# Nanobody design against a DUF6434 domain-containing protein

The target is a DUF6434 domain-containing protein from Gammaproteobacteria.

Target sequence: MDNVDWHKNHINDSTIITDSYKTTQNVRRYFKSKFGENFKFDRDFMNWINNATGLTMGDASEEWAKRQKSK

Starting nanobody, numbered sequentially along the chain: QVQLVESGGGLVQAGDSLTLSCAASGRTDSILAMGWFRQHPGKEREFVASIYSYSGTTYYADSVKGRFTISRDDVKNMVYLQMNSLKPEDTAVYYCAARRRRPGARPGEYYDYWGQGTQVTVSS

Predicted complex (target, then binder):
């Protein structure tokens, strides 16, 4: 099992979401780099990502993009 | 359950082009990404290309960048691998693969569904 320091490690599309996942400022920077400085978690997406162990951060970005167009 | 069926493999000469197809059926609405892997004789499967279902974002192994193109047809639930400028080193069994969300996945088992494979042979 890969250990990720969600506060310090570099996060990219290949980073696996582990059981230790936390929505940190490092995670927010990752999403802002992909979707812009106005990116904000909503409750539904926060819940989704907290249950996404085993997927990658690239997978999470795909899910976010899908959800935004349905709004 | 998702079923994947590859087609389009065959024998070609170096420099030729070939298109592989992968038909997906079953519960396909939850697929996050599809991709292609290949297995050279006596070696482990290696990543070739992948495409995300919604955004269409693509990733390629360094060995195929600029020569191979992955694409998808949402209506037909098809994924394609266009292989240009083929080399003898591209000779392998090519597998279509798909992944969905799953808790606790190990890195080596990242893709949940696999096709049967299709042989590509490139002669010099």
């Amino acid at each position: 099992m890969d250990n990720v320091d969600w506060h310090k490690n570099h996060i990219n599309d290949s980073t696996i979401i582990t059981d230790s996942y936390k929505t940190t400022q490092n995670v927010r920077r990752y999403f802002k780099s992909k979707f812009g400085e106005n990116f904000k978690f909503d409750r539904d997406f926060m819940n989704w990502i907290n249950n996404a162990t085993g997927l990658t951060m690239g997978d999470a970005s795909e899910e976010w993009a899908k959800r935004q167009k349905s709004k | 359950q998702v079923q994947l069926v590859e087609s389009g493999g065959g024998l070609v000469q170096a420099g030729d082009s070939l298109t592989l197809s992968c038909a997906a059926s079953g519960r396909t609405d939850s697929i996050l990404a599809m991709g292609w892997f290949r297995q050279h004789p006596g070696k482990e499967r290696e990543f070739v290309a992948s495409i995300y279902s919604y955004s269409g974002t693509t990733y390629y192994a360094d060995s195929v960048k600029g020569r191979f193109t992955i694409s998808r047809d949402d209506v037909k639930n098809m994924v394609y691998l266009q292989m240009n400028s083929l080399k003898p080193e591209d000779t392998a069994v090519y597998y279509c693969a798909a992944r969905r969300r799953r808790p606790g996945a190990r890195p080596g088992e990242y893709y949940d569904y696999w096709g049967q494979g299709t042989q590509v042979t490139v002669s010099s």

All structures here are computed models of the target with the binder, and every binding outcome is a prediction drawn from them, not a measurement.

## Positions across the three CDRs

Trial 1 changes Y to R at position 52, in the binder's CDR2, and is expected to hurt. The substitution trades an aromatic ring for a long, flexible, positively charged side chain. Neither the starting design nor the variant settles into a reliable pose on the target, so no contact can account for the result. The starting design remains the incumbent, the best design so far.

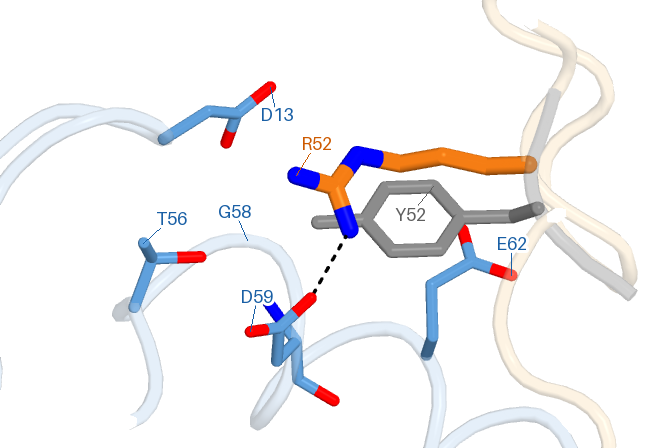
Y to R at binder position 52 near target D13, T56, G58, D59 and E62, with the old side chain in gray, the new one in orange and target residues in blue. Dashes in these pictures mark polar contacts in a single prediction; the text follows the consensus of the predictions, so the two can differ.

In trial 2, L to R at position 32 in CDR1 is also expected to hurt. A charge replaces a hydrophobic side chain, but the binder's placement is uncertain with either residue and the cause stays open. The substitution is dropped.

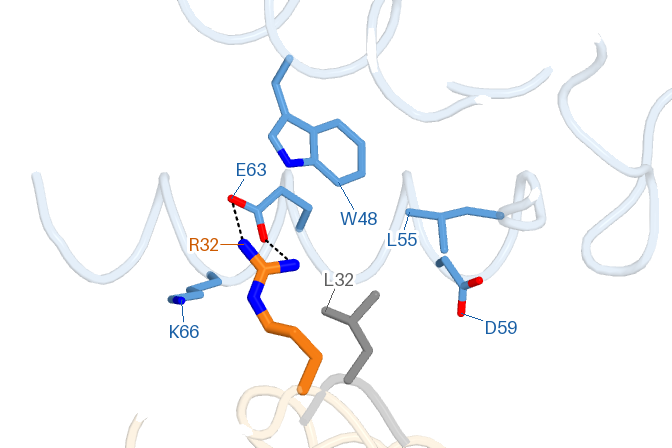
L to R at binder position 32, with target W48, L55, D59, E63 and K66.

Trial 3 makes Y to R at position 54 in CDR2, and the expectation is that it hurts. Again there is no dependable pose before or after, so the loss of the ring cannot be separated from the arrival of the charge. The incumbent keeps Y54.

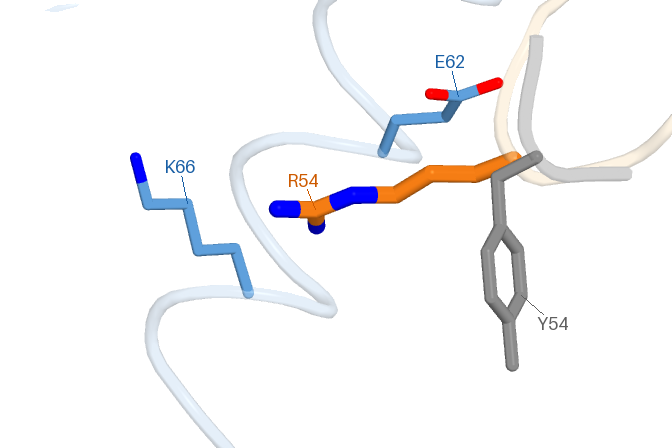
Y to R at binder position 54, with the old binder overlaid on the new pose and target E62 and K66 shown.

Y to L at position 110 in CDR3, trial 4, is expected to make little difference. The variant's L110 makes no consistent contact with the target, which suggests that this side chain has little direct part in binding. With nothing gained, Y110 stays.

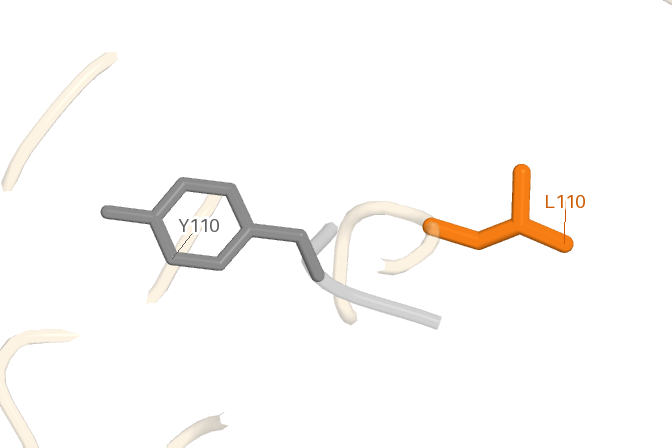
Y to L at binder position 110, with the old binder overlaid on the new pose and no target residue near enough to draw.

Trial 5 returns to position 52 with Y to E, which is expected to hurt. The pose remains unresolved. Since both a positive and a negative replacement fare worse than tyrosine, the sign of the charge is unlikely to be the whole problem. The starting design is still the incumbent.

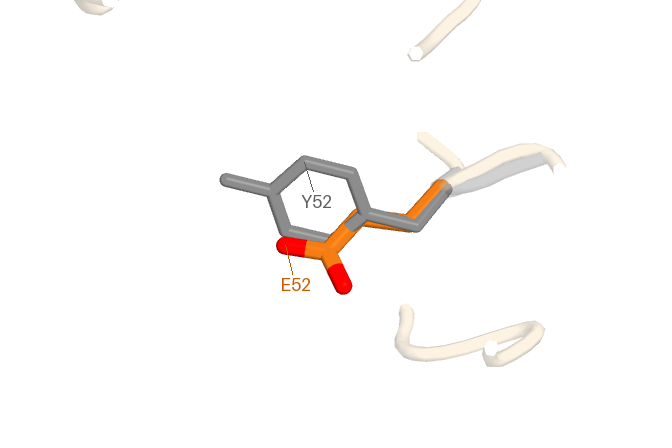
Y to E at binder position 52, with the old binder overlaid on the new pose and no target residue near enough to draw.

For trial 6, E to I at position 109 in CDR3 is expected to help. The binder now takes a defined pose, in which I109 just grazes T56 in a target loop. So light a contact hardly explains the gain alone. One plausible reading is that removing the glutamate matters too: the nearby target surface includes the acidic D13 and D59, and an isoleucine can lie beside a threonine's methyl group without bringing another negative charge. This variant becomes the incumbent.

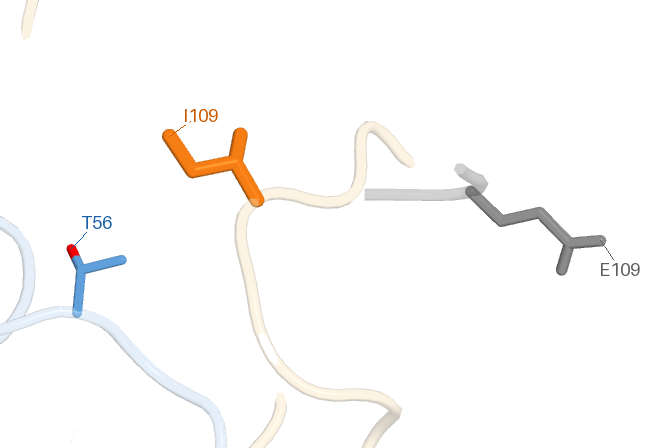
E to I at binder position 109, with the old binder overlaid on the new pose and target T56 shown.

## CDR2 and the target's charged residues

Trial 7 applies Y to R at position 52 to the new incumbent, and it is expected to hurt badly. This time there are contacts to read. The binder's Y52 rests against target G58, D59 and E62, at the start of a helix, and hydrogen bonds to both the side chain and the backbone of D59. With arginine, the model can no longer place the binder reliably.

Arginine might seem a natural partner for two acidic residues. However, G58 has no side chain and leaves a patch of backbone that a flat ring can cover while its hydroxyl forms hydrogen bonds. That fit probably matters more than charge, and Y52 is retained.

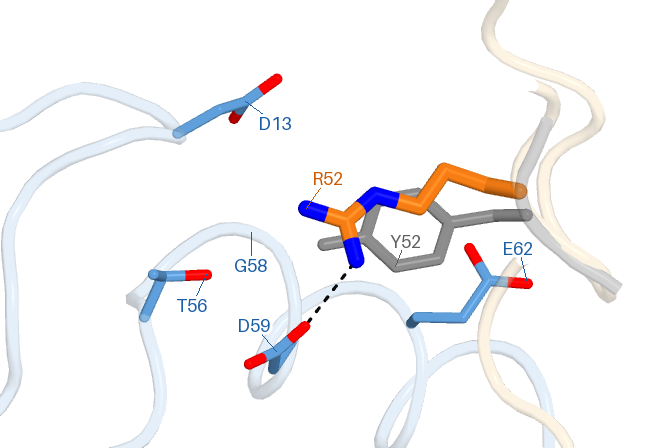
Y to R at binder position 52, with target D13, T56, G58, D59 and E62.

Trial 8, T to D at position 57 in CDR2, is expected to help. The threonine has no lasting contact with the target, whereas the aspartate forms a salt bridge with target K34. It also comes close to the like charge of target D13, a cost that the salt bridge appears to outweigh.

The interface shifts elsewhere as well. The binder's R101 gains a salt bridge with target E62 and I109 settles against target T56, while the binder's L32 loses its packing on E62. The benefit may therefore come from a better seating of the whole binder as well as from the new ion pair. D57 joins I109 in the incumbent.

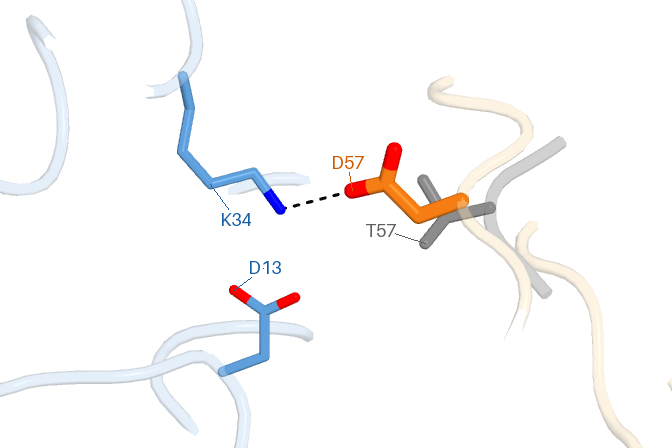
T to D at binder position 57, with target D13 and K34.

Trial 9 repeats Y to R at position 52 on this background, and once more it is expected to hurt severely. In the incumbent, Y52 has the same packing on target G58, D59 and E62 and the same hydrogen bonds to D59, while the arginine variant has no trustworthy pose. The added salt bridges evidently cannot make up for the tyrosine, which stays.

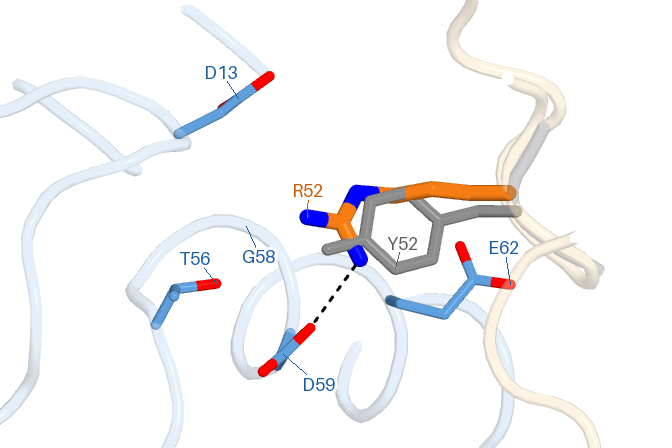
Y to R at binder position 52 in the design carrying D57, with target D13, T56, G58, D59 and E62.

## The target's G54 loop and E62 helix

In trial 10, G to S at position 108 in CDR3 is expected to hurt a great deal. The binder's G108 makes a backbone-to-backbone hydrogen bond with target G54, and the serine variant loses the defined pose altogether. Glycine allows close approach and backbone angles that other residues find costly. Even a small side chain may crowd this meeting of two loops or bend CDR3 away, so the incumbent keeps its glycine.

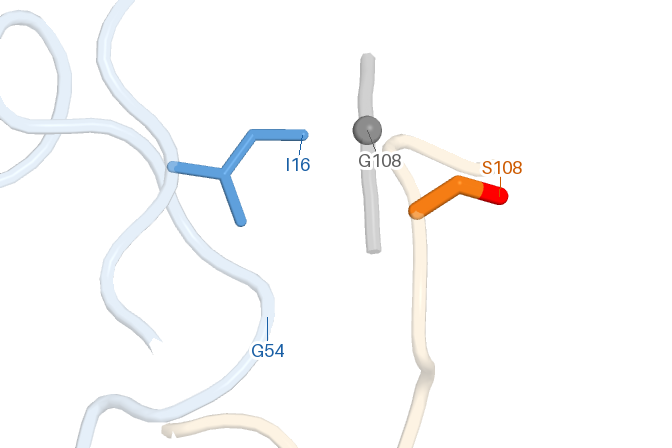
G to S at binder position 108, with target I16 and G54.

Trial 11 changes S to A at position 53 in CDR2. It removes only a hydroxyl, yet it is expected to hurt substantially. The serine makes only marginal contact with target E62. In the variant, the backbone of A53 hydrogen bonds to E62, and the binder's L32 packs against that residue again. These apparent gains do not explain the outcome. The hydroxyl may help to shape CDR2, though that is conjecture, and S53 is kept.

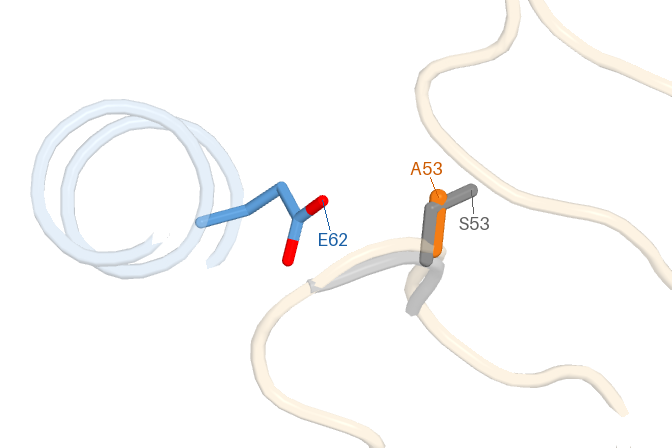
S to A at binder position 53, with target E62.

Y to S at position 52, trial 12, is expected to hurt sharply. Serine keeps a hydroxyl, but it lacks the ring that covers target G58, D59 and E62, and it is probably too short to reproduce the hydrogen bonds to D59. No reliable pose emerges. Positive, negative and small polar replacements have all fared worse, which points to a need for tyrosine's combination of flat surface and reach. The incumbent is unchanged.

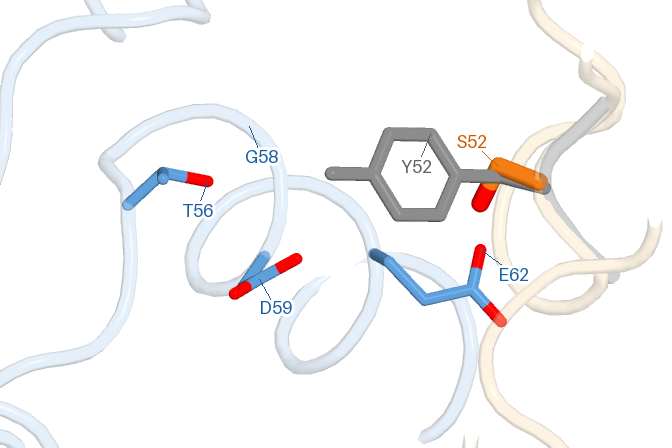
Y to S at binder position 52, with the variant overlaid on the earlier design's pose and target T56, G58, D59 and E62 shown.

Trial 13 puts Y to K at position 59 in CDR2, and this is expected to hurt heavily. The binder's Y59 both lies against target D13 and hydrogen bonds to it. Lysine offers an opposite charge but only brushes D13, forming no salt bridge, and renewed packing of binder L32 on target E62 does not compensate. As at position 52, a rigid ring with a placed hydroxyl seems to serve an acidic partner better than a flexible cation. Y59 stays.

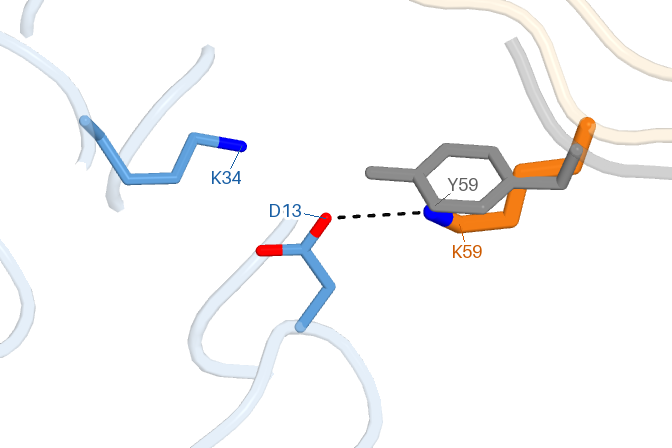
Y to K at binder position 59, with target D13 and K34.

With trial 14, S to V at position 55 in CDR2, the change is expected to help. The serine hydrogen bonds to target E62 through both its side chain and its backbone. Valine keeps the backbone bond, gives up the other, and packs against target F35, E62 and A65. F35 and A65 offer a small nonpolar patch that suits a compact, branched side chain, and covering it is apparently worth more than the lost hydrogen bond. The incumbent now carries V55, D57 and I109.

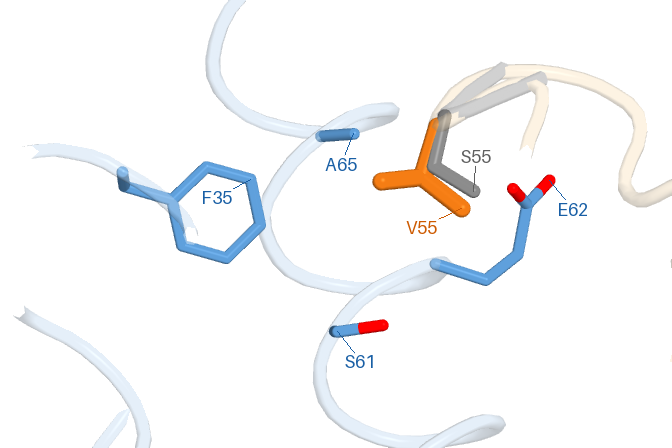
S to V at binder position 55, with target F35, S61, E62 and A65.

## CDR3 and CDR1 along the helix

Trial 15 makes R to K at position 99 in CDR3, and despite conserving the charge it is expected to hurt greatly. Both residues form a salt bridge with target D59, and the lysine adds packing on target L55 and D59.

The likelier explanation lies elsewhere. The binder's R101 loses both its packing and its salt bridge with target E62, and V55 trades target A65 for S61. In CDR1, the backbone of D29 gains a hydrogen bond to target K66, and L32 comes against target E63. This pattern suggests that the binder shifts along the helix, and that arginine's broad guanidinium group holds a more favorable alignment. R99 is retained.

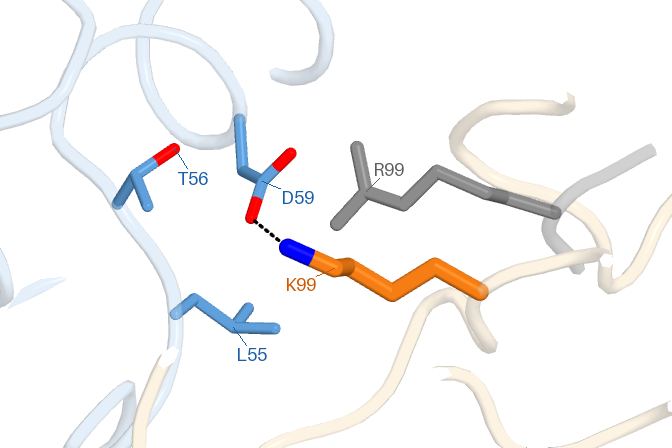
R to K at binder position 99, with target L55, T56 and D59.

Trial 16 revisits L to R at position 32 in CDR1, now expected to hurt by a wide margin. The leucine is only lightly in touch with target D59 and E62, yet with arginine the pose becomes uncertain. Those faint contacts do not account for so large an effect. A bulky cation might disturb the binder's own loops or compete with R99 and R101 for the same acidic residues. The incumbent keeps L32.

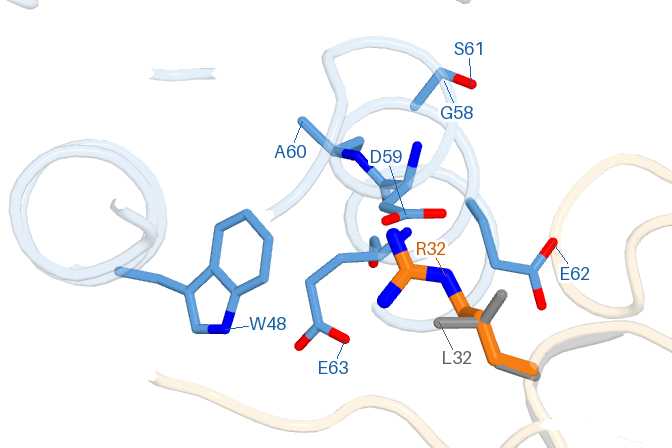
L to R at binder position 32, with the variant overlaid on the earlier design's pose and target W48, G58, D59, A60, S61, E62 and E63 shown.

In trial 17, P to Y at position 103 in CDR3 is expected to hurt. The proline scarcely meets target L55, while the tyrosine packs against target W48 and hydrogen bonds to it. The richer contacts do not explain the poorer outcome. Proline restricts the backbone, and losing that restraint may cost the loop more than W48 repays. The substitution is not carried forward.

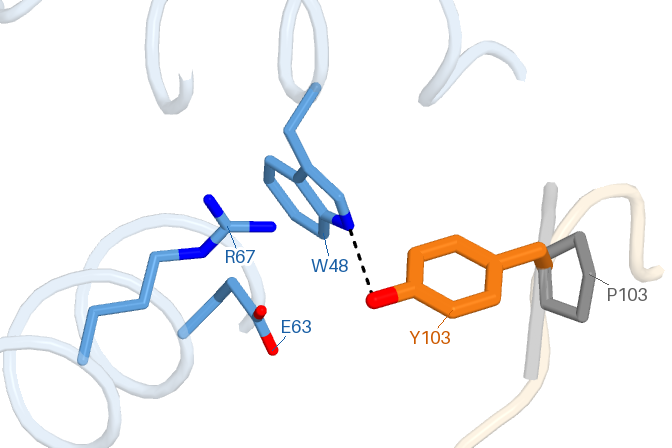
P to Y at binder position 103, with target W48, E63 and R67.

## The assembled interface

The best design overall is the incumbent from trial 14, with S to V at position 55, T to D at position 57 and E to I at position 109. It is predicted to bind far better than the starting design, and its interface is modeled with confidence.

Final sequence: QVQLVESGGGLVQAGDSLTLSCAASGRTDSILAMGWFRQHPGKEREFVASIYSYVGDTYYADSVKGRFTISRDDVKNMVYLQMNSLKPEDTAVYYCAARRRRPGARPGIYYDYWGQGTQVTVSS

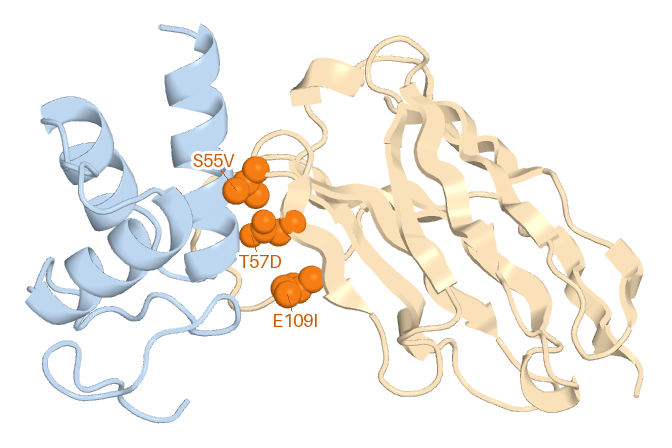
The whole final complex, with the target in pale blue, the binder in pale orange and the side chains that differ from the start as orange spheres.

## What this target wants from a binder

The predictions favor a binder whose CDR2 lies along the target helix running from G58 to K69. Tyrosine at binder position 52 covers target G58, D59 and E62 and hydrogen bonds to D59. The binder's Y54 packs on target E62, A65, K66 and K69, and the backbones of S53, Y54 and V55 all hydrogen bond to E62. Around this core, the models prefer serine at 53, a compact hydrophobe at 55 for target F35 and A65, an acidic residue at 57 for target K34, and tyrosine at 59 for target D13.

In CDR3, the favored arrangement pairs R99 with target D59 and R101 with target E62, although R101 also sits near the like charge of target K66. The backbones of binder A105 and G108 hydrogen bond to those of target T53 and G54. Glycine is preferred at 108, proline at 103, and a nonpolar side chain over glutamate at 109, beside target T56.

The predictions argue against adding positive charge simply because the target has acidic residues: arginine at binder positions 32, 52 or 54 and lysine at 59 all fare worse. They also discourage S to A at 53, G to S at 108 and R to K at 99, mild as those look. New contacts alone are a poor guide here, and the favored substitutions are those that complement the local surface while leaving the tyrosines, arginines and backbone pairings in place.